# Side-chain replacements in a nanobody against an NlpC/P60 domain

The nanobody covered a patch formed by one face of a helix, the loop following it, a second loop carrying an aspartate, and a stretch of strand. This surface belongs to an NlpC/P60 domain-containing protein from Mycobacteriaceae. All structures and binding outcomes here were computed, and none was measured.

Target sequence: MAPEAPGGGGGGAATAVQAALTQVGTPYVWGGAAPGGFDCSGLVMWAFHQAGINLPHSSQAQANGGQPVALSDLQPGDVLTFYSDASHSGIYVGDGMMIHSSTYGQPVRVVPMTSSGPIHNARRY

Starting nanobody: QVQLVESGGGLVQVGGSLRLSCVVSGSVSRMLLMGWYRQAPGKRREMVADIFFTGSTNYAGSVKGRFTISRDNAKKTSYLQMNNVKPEDTGVYYCRLVSQEAYWGQGTQVTVSS

Here is the predicted structure of the unmutated complex.
């Protein structure tokens, strides 16, 4: 099957979203970046790695890579970062929802994108 | 509360077919991923098939071309059609739902006999 040449991030983004969804229920672990435990940027990094896209294990670095996306133009797979210092990250999954690994005692879950605090920016990889 | 109920398991001859169903009951906002896993005696639970809210599917290599996952969103049901079954398909089959959280069914036994 020929790859989808237009649309750039469509195939990789879909793979990342699907990978992240398989991890719902996984515990938060500081420094975690693999199944069994993730921190916020670790989940994002791991999910994109399944699509062959290497992201840094840093929400701040994730806020500065890829292409900027206006919040009105979000597509599933876009990376959302939060707070003025971009100290939290998650993956947009559509319909105003994101997947993230938030903090100790909270498993990976799908939540409204507005539930984690002020949005810093959105990036498309 | 959300519950997943599997049905359709049982005894099937090598080369035969079996259809598993998983019905979701209770309040759930979105069914982002519905899947089937299996566990044979002495082995780890393994993914068999996933179907995502987009309609996209993913299969374990050992079942590609023989098993088909589908979903009926109106009935809140996923199906696993198992064709040309082999002895290594024997195990307890679990359905899985991902919405805001992950949910598992209790499992249904599939036994492939010659």
């Amino acid at each position: 099957m020929a790859p989808e040449a237009p649309g750039g991030g469509g195939g990789g983004a879909a793979t990342a979203v699907q990978a992240a969804l398989t991890q719902v229920g996984t515990p938060y672990v500081w420094g975690g970046a693999a199944p069994g435990g993730f921190d916020c940027s670790g989940l994002v990094m791991w999910a994109f790695h399944q699509a062959g896209i290497n992201l840094p294990h840093s929400s701040q670095a994730q806020a500065n890579g890829g292409q900027p996306v206006a919040l009105s133009d979000l597509q599933p797979g876009d990376v959302l970062t939060f707070y003025s210092d971009a100290s939290h990250s998650g993956i947009y999954v559509g319909d105003g929802m994101m997947i993230h690994s938030s903090t100790y005692g909270q498993p990976v879950r799908v939540v409204p994108m507005t539930s984690s605090g002020p949005i810093h920016n959105a990036r498309r990889y | 509360q959300v519950q997943l109920v599997e049905s359709g398991g049982g005894l099937v001859q090598v080369g035969g077919s079996l259809r598993l169903s998983c019905v979701v009951s209770g309040s759930v906002s979105r069914m982002l991923l519905m899947g089937w896993y299996r566990q044979a005696p002495g082995k780890r639970r393994e993914m068999v098939a996933d179907i995502f809210f987009t309609g996209s599917t993913n299969y374990a290599g050992s079942v590609k071309g023989r098993f088909t996952i589908s979903r009926d969103n109106a009935k809140k049901t996923s199906y696993l059609q198992m064709n040309n079954v082999k002895p290594e398909d024997t195990g307890v089959y679990y359905c899985r739902l991902v919405s805001q959280e992950a949910y598992w069914g209790q499992g249904t036994q599939v036994t492939v006999s010659s």

Numbering runs sequentially along each chain, with no antibody scheme. At the start, the nanobody's L32, L33 and F52 gathered around target L21, while V98 and A102 covered target V24. Polar links joined nanobody R30 to target D95, S56 to target Q18, and R96 and Q100 to the target backbone. Every replacement was made in the nanobody, on the running best.

## 1. A102V

A102V gave a poorer predicted binder. The CDR3 alanine had rested against target V24, but with valine the complex could not be modelled reliably. A side chain that branches so near the backbone may have fitted badly there. The starting design remained the running best.

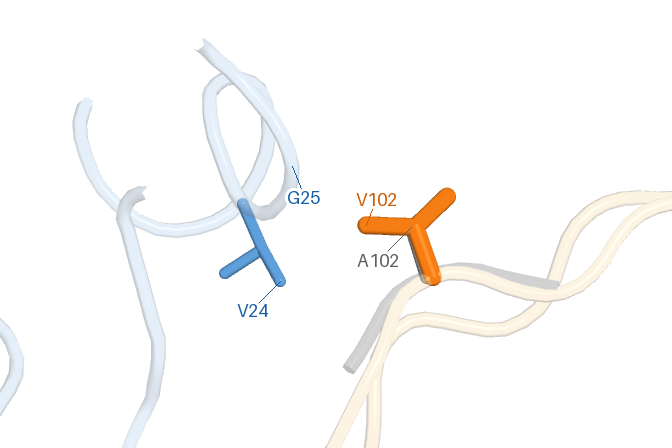
A102V laid onto the earlier pose beside target V24 and G25, with the old side chain gray, the new one orange and target residues blue. The close-ups each come from a single predicted structure, whose polar contacts are dashed; some don't hold up in repeat predictions, and the text doesn't count them.

## 2. F53W

With F53W in CDR2, the modelled interaction got stronger. Phenylalanine had only grazed target L21 and V93, whereas tryptophan settled against L21. Its larger ring probably buried more of that hydrophobic side chain. Nanobody E101 also gained a salt bridge to target R109. This design became the running best.

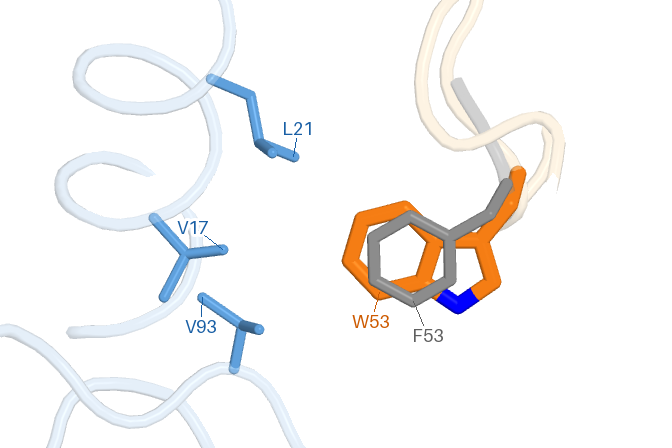
F53W with target V17, L21 and V93.

## 3. L33I and Q100A

The predicted effect of L33I with Q100A was negative. I33 in CDR1 still met target L21 and T22, and A100 in CDR3 kept the backbone hydrogen bond to target V110. The losses lay elsewhere: nanobody L32 left V110, F52 left L21, and E101 lost its salt bridge. Either replacement could have unsettled these neighbours, and neither was kept.

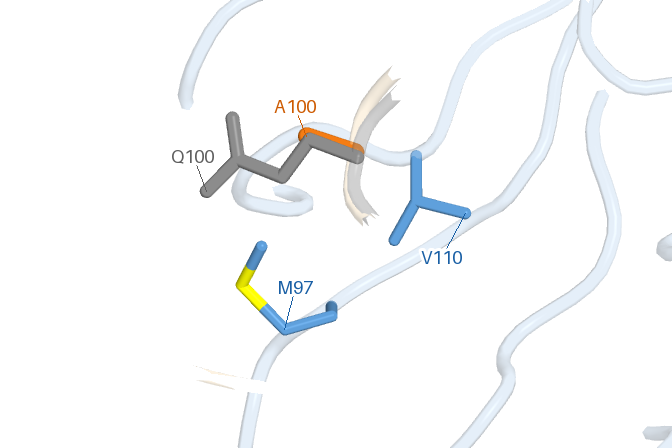
Q100A with target M97 and V110.

## 4. S56N and R96Y

Combining S56N and R96Y produced a much poorer predicted binder. S56 in CDR2 had hydrogen-bonded to target Q18, and R96 in CDR3 to the backbone of target T22 and V24. With both changed, no dependable pose emerged. Two polar anchors had been altered together, so this design could not separate their roles. It was discarded.

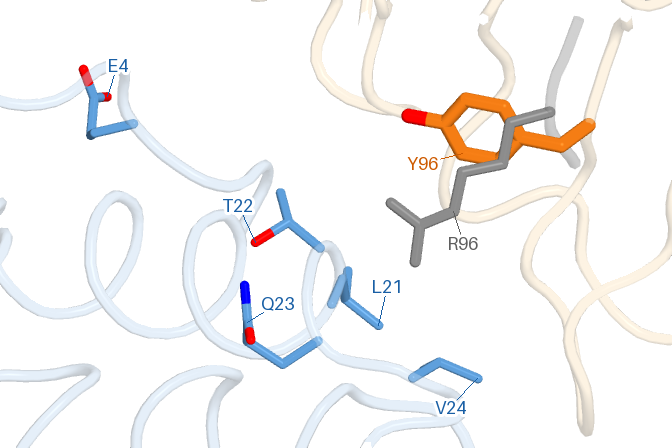
R96Y with target E4, L21, T22, Q23 and V24.

## 5. F52H

F52H made the modelled interaction far weaker. The CDR2 phenylalanine had lain across target Q18 and L21, and the histidine variant had no trustworthy placement. A smaller, more polar ring was probably a poor cover for the leucine. F52 stayed.

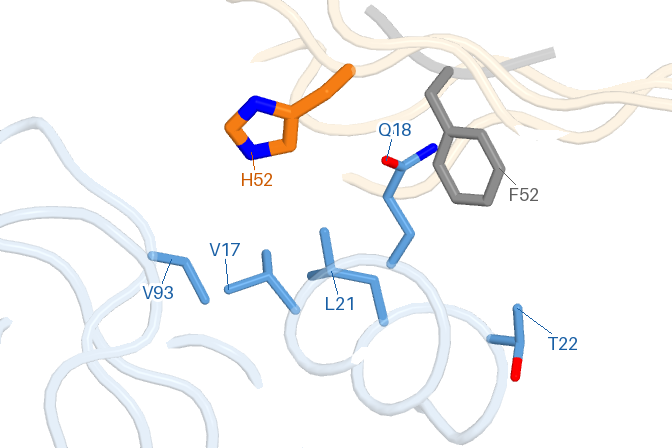
F52H with target V17, Q18, L21, T22 and V93.

## 6. R30L and D50F

For R30L with D50F, the predicted effect was strongly negative. R30 in CDR1 had formed a salt bridge with target D95, while D50 in CDR2 had just brushed target T22. The new complex was too uncertain to interpret. Lost charge pairing or the added bulk of a ring could have been responsible, and both replacements were dropped.

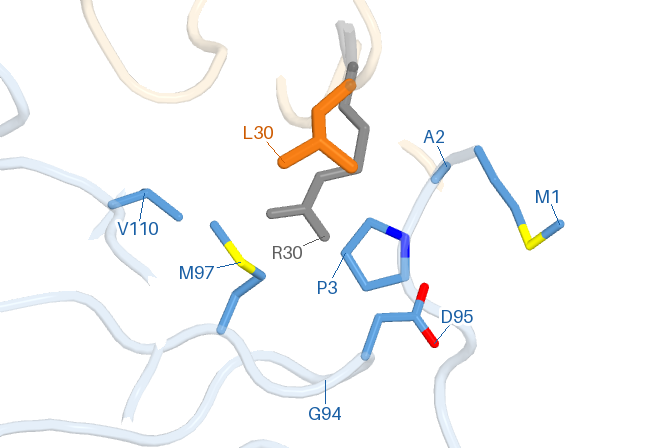
R30L with target M1, A2, P3, G94, D95, M97 and V110.

## 7. F52Y and E101R

The modelled interaction weakened with F52Y and E101R. Y52 kept contact with target Q18 but lost L21. In CDR3, R101 gave up the salt bridge to target R109, which now shared its charge, and only skimmed target V24. Nanobody R30 gained contacts with target G94 and D95, and W53 with target V17, but these apparently did not compensate. The running best was unchanged.

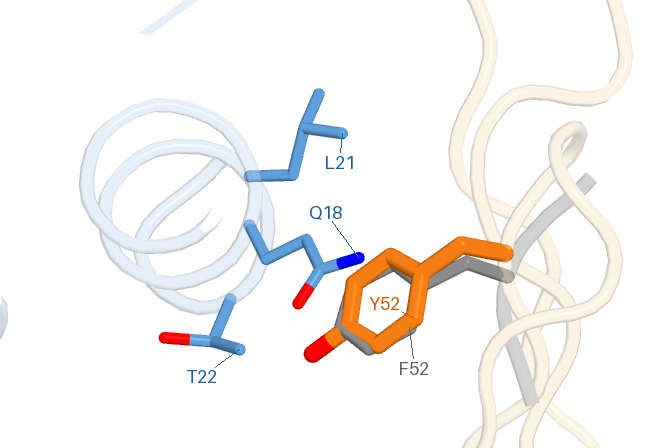
F52Y with target Q18, L21 and T22.

## 8. F52M and A102P

F52M with A102P left predicted binding about the same. M52 lay along target A14, V17 and Q18 and no longer on L21, while P102 still covered target V24. Nanobody R30 added contact with target D95 and hydrogen bonds to the backbone of V93 and G94. Meanwhile, nanobody W53 lost L21, Q100 its backbone bond and E101 its salt bridge. Gains and losses seemed to cancel, and the pair was not adopted.

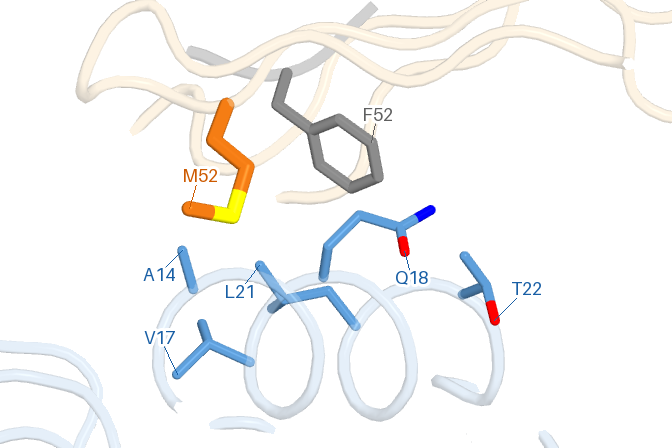
F52M with target A14, V17, Q18, L21 and T22.

## 9. L32V

The L32V design was a far poorer predicted binder. This CDR1 leucine had touched both target L21 and V110, spanning helix and strand. With valine, the nanobody could not be placed with any certainty, perhaps because the shorter side chain could not bridge the two. L32 was retained.

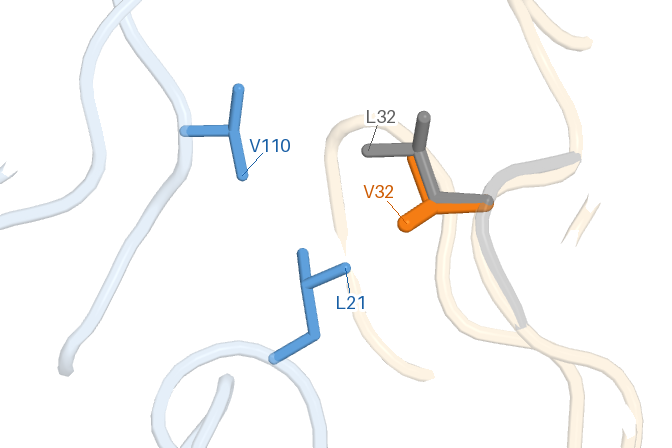
L32V laid onto the earlier pose, with target L21 and V110.

## 10. R30Y and S56G

Together, R30Y and S56G had a negative predicted effect. Y30 leaned against target P3 and hydrogen-bonded to target D95, exchanging a salt bridge for a neutral link. G56, lacking serine's hydroxyl, lost the bond to target Q18 and made no lasting contact. Either change could have accounted for the decline, and neither was carried forward.

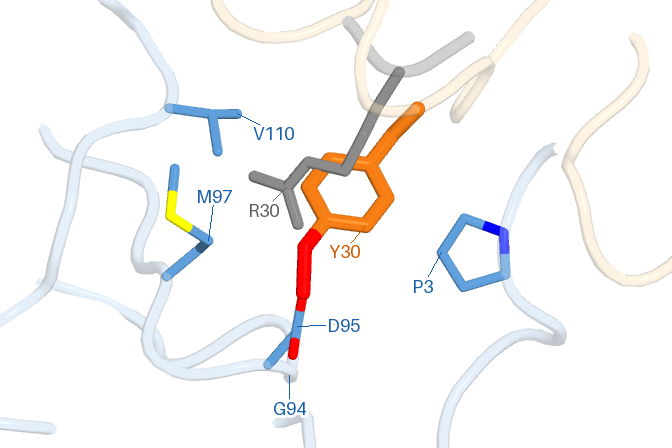
R30Y with target P3, G94, D95, M97 and V110.

## 11. Q100S

Q100S yielded a better predicted binder. Both glutamine and serine made the same backbone-to-backbone hydrogen bond with target V110, so the contacts did not explain the gain. Possibly a compact polar side chain sat more easily beside the strand. This design, carrying W53 and S100, became the running best.

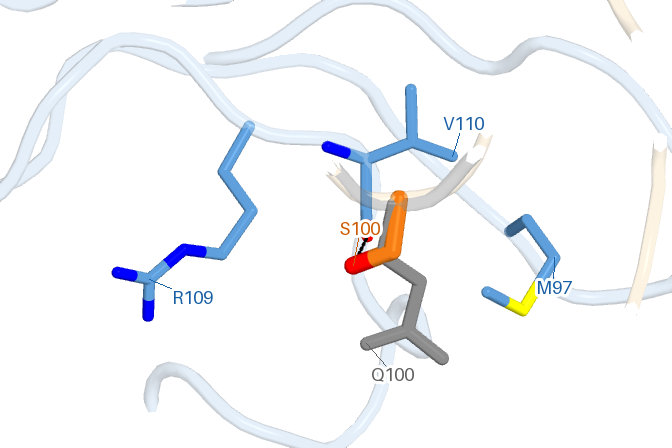
Q100S with target M97, R109 and V110.

## 12. S100W

After S100W, the modelled interaction was much weaker. Serine had paired its backbone with target V110, but the tryptophan variant found no reliable pose. Such pairing requires the chains to approach closely, which a bulky indole may have prevented. S100 stayed.

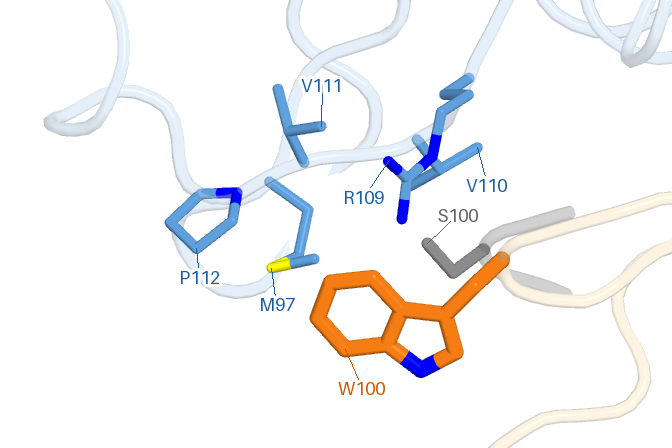
S100W with target M97, R109, V110, V111 and P112.

## 13. E101Y

The predicted effect of E101Y was roughly neutral. Glutamate's salt bridge to target R109 gave way to a tyrosine ring resting against target P107 and R109. Aromatic rings sit well on proline and arginine, so this contact may have substituted for the charge pair. The running best kept E101.

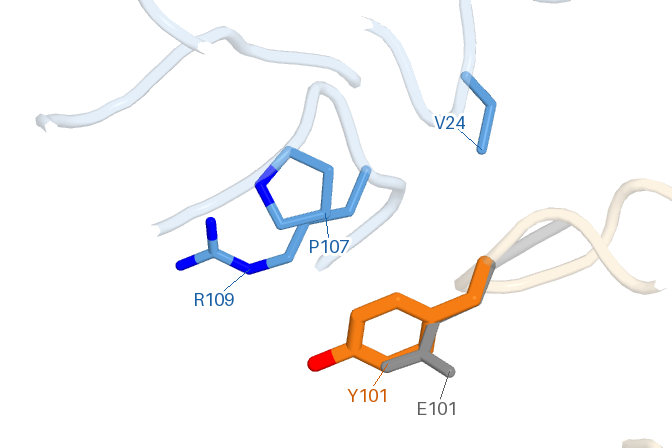
E101Y with target V24, P107 and R109.

## 14. R96Y

R96Y alone was a much poorer predicted binder. Arginine had hydrogen-bonded to the backbone of target T22 and V24, and without it the pose was uncertain. Its long reach and several donor groups likely suited the carbonyls at the helix end in a way tyrosine could not copy. This replacement may have been enough to explain design 4, and it was again discarded.

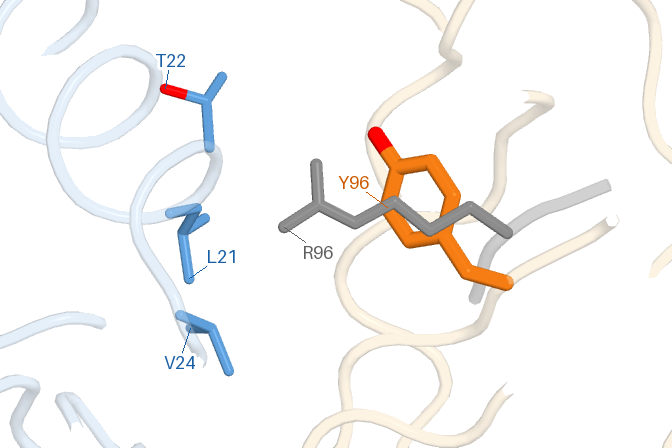
R96Y with target L21, T22 and V24.

## 15. S56R

The modelled interaction became far weaker with S56R. In the running best, S56 made only slight contact with target Q18. Arginine lay against Q18 and hydrogen-bonded to both it and target T15, so the added contacts did not explain the result. Confining a long, charged side chain may have cost more than those bonds returned. S56 was kept.

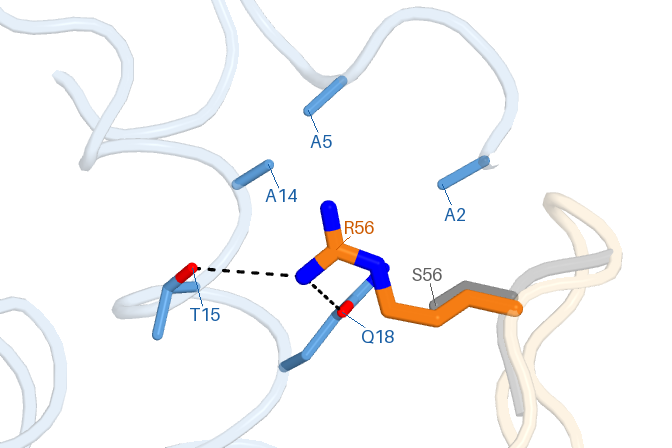
S56R with target A2, A5, A14, T15 and Q18.

## 16. L32I and D50N

L32I with D50N had a strongly negative predicted effect. L32 had bridged target L21 and V110, D50 had been marginally in touch with target T22, and the variant gave no credible complex. Isoleucine branches near the backbone, as valine did in design 9, hinting that leucine's shape mattered. D50N could equally have contributed, and both were dropped.

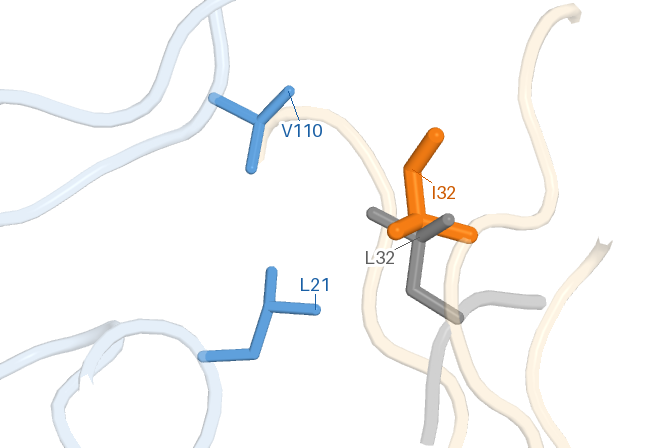
L32I with target L21 and V110.

## 17. T54V

Introducing T54V in CDR2 gave a far poorer predicted binder. Threonine had lightly touched target Q18, whereas valine made no steady contact and the pose shifted. Nanobody D50 gained a hydrogen bond to Q18 and F52 reached target V17 and P76, but L33 lost target T22 and W53 lost L21. The two side chains are similar in size, so the hydroxyl may have helped position the loop. T54 remained.

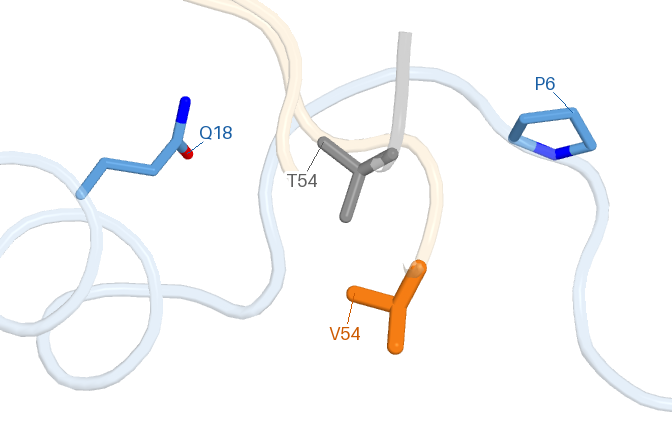
T54V with target P6 and Q18.

## 18. R30K and N58K

With R30K and N58K, the modelled interaction got stronger. K30 preserved the salt bridge to target D95. In CDR2, K58 just reached target Q18, where asparagine had made no persistent contact. These small differences did not clearly explain the gain, and neither lysine could be credited alone. Both entered the running best.

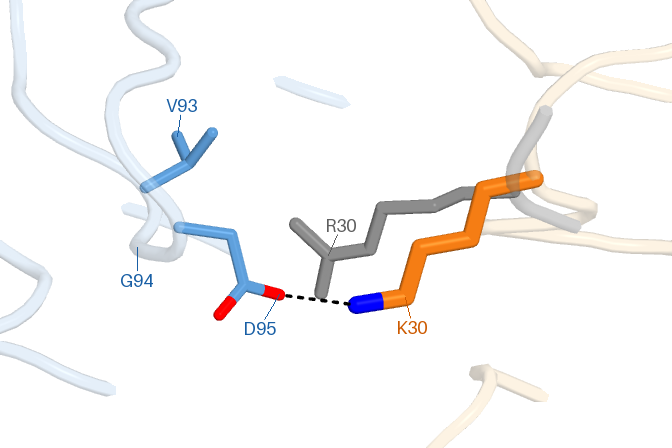
R30K with target V93, G94 and D95.

## 19. V98A and S99H

The predicted effect of V98A with S99H, both in CDR3, was strongly negative. A98 still touched target V24. H99 formed a backbone hydrogen bond with target V110, which S99 had only grazed, while S100 lost its own, suggesting that the loop had slipped. Nanobody L33, F52 and W53 gained contacts with target L21, T22 and Q18, respectively. However, S56 lost its bond to Q18 and R96 its bond to T22. The pair was not kept.

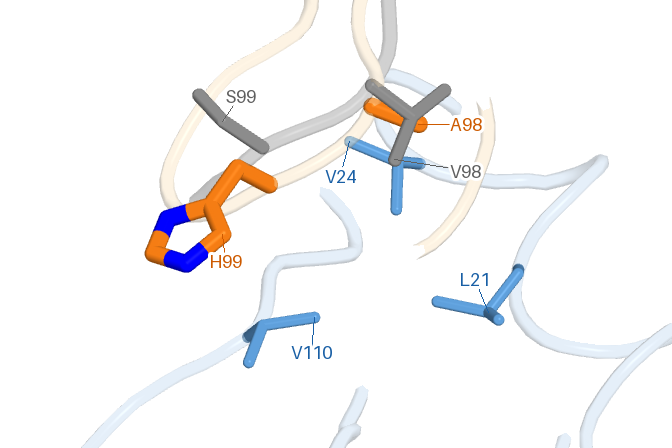
V98A and S99H with target L21, V24 and V110.

## The final design and what this target wants

Design 18 was the overall best, carrying R30K, F53W, N58K and Q100S. It was a far better predicted binder than the start, with a confidently modelled interface.

Final nanobody: QVQLVESGGGLVQVGGSLRLSCVVSGSVSKMLLMGWYRQAPGKRREMVADIFWTGSTKYAGSVKGRFTISRDNAKKTSYLQMNNVKPEDTGVYYCRLVSSEAYWGQGTQVTVSS

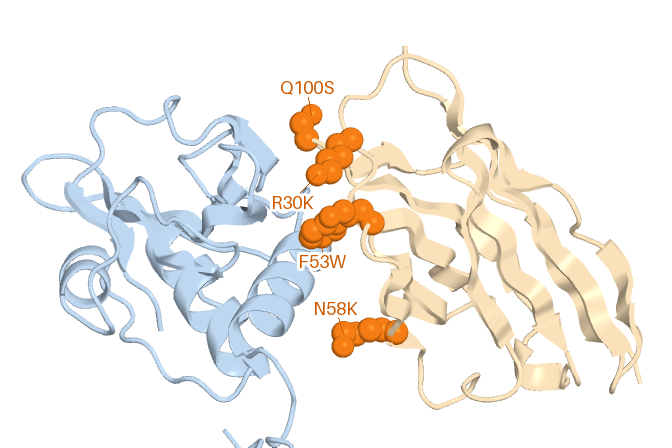
The whole final complex, with the target pale blue, the nanobody pale orange and side chains that differ from the start as orange spheres.

The predictions favor hydrophobic cover for target L21, supplied by nanobody L32, F52 and W53, with leucine at 32 also reaching target V110. Alongside these, nanobody L33 met target T22, and V98 and A102 covered target V24.

Around that core, they favor arginine at nanobody position 96 for the backbone of target T22 and V24, and a positive side chain at 30 for target D95. Serine suited position 100, whose backbone paired with target V110. Near target Q18, the small hydroxyl-bearing T54 and S56 were preferred, and K58 was helpful or at least tolerated. Position 101 accepted glutamate or tyrosine beside target R109, and the final E101 lay against that arginine without a salt bridge.

In the nanobody, the predictions argue against valine at 32, 54 or 102, histidine at 52, arginine at 56, tyrosine at 96 and tryptophan at 100. Extra contacts alone did not ensure stronger predicted binding, particularly when existing anchors were lost.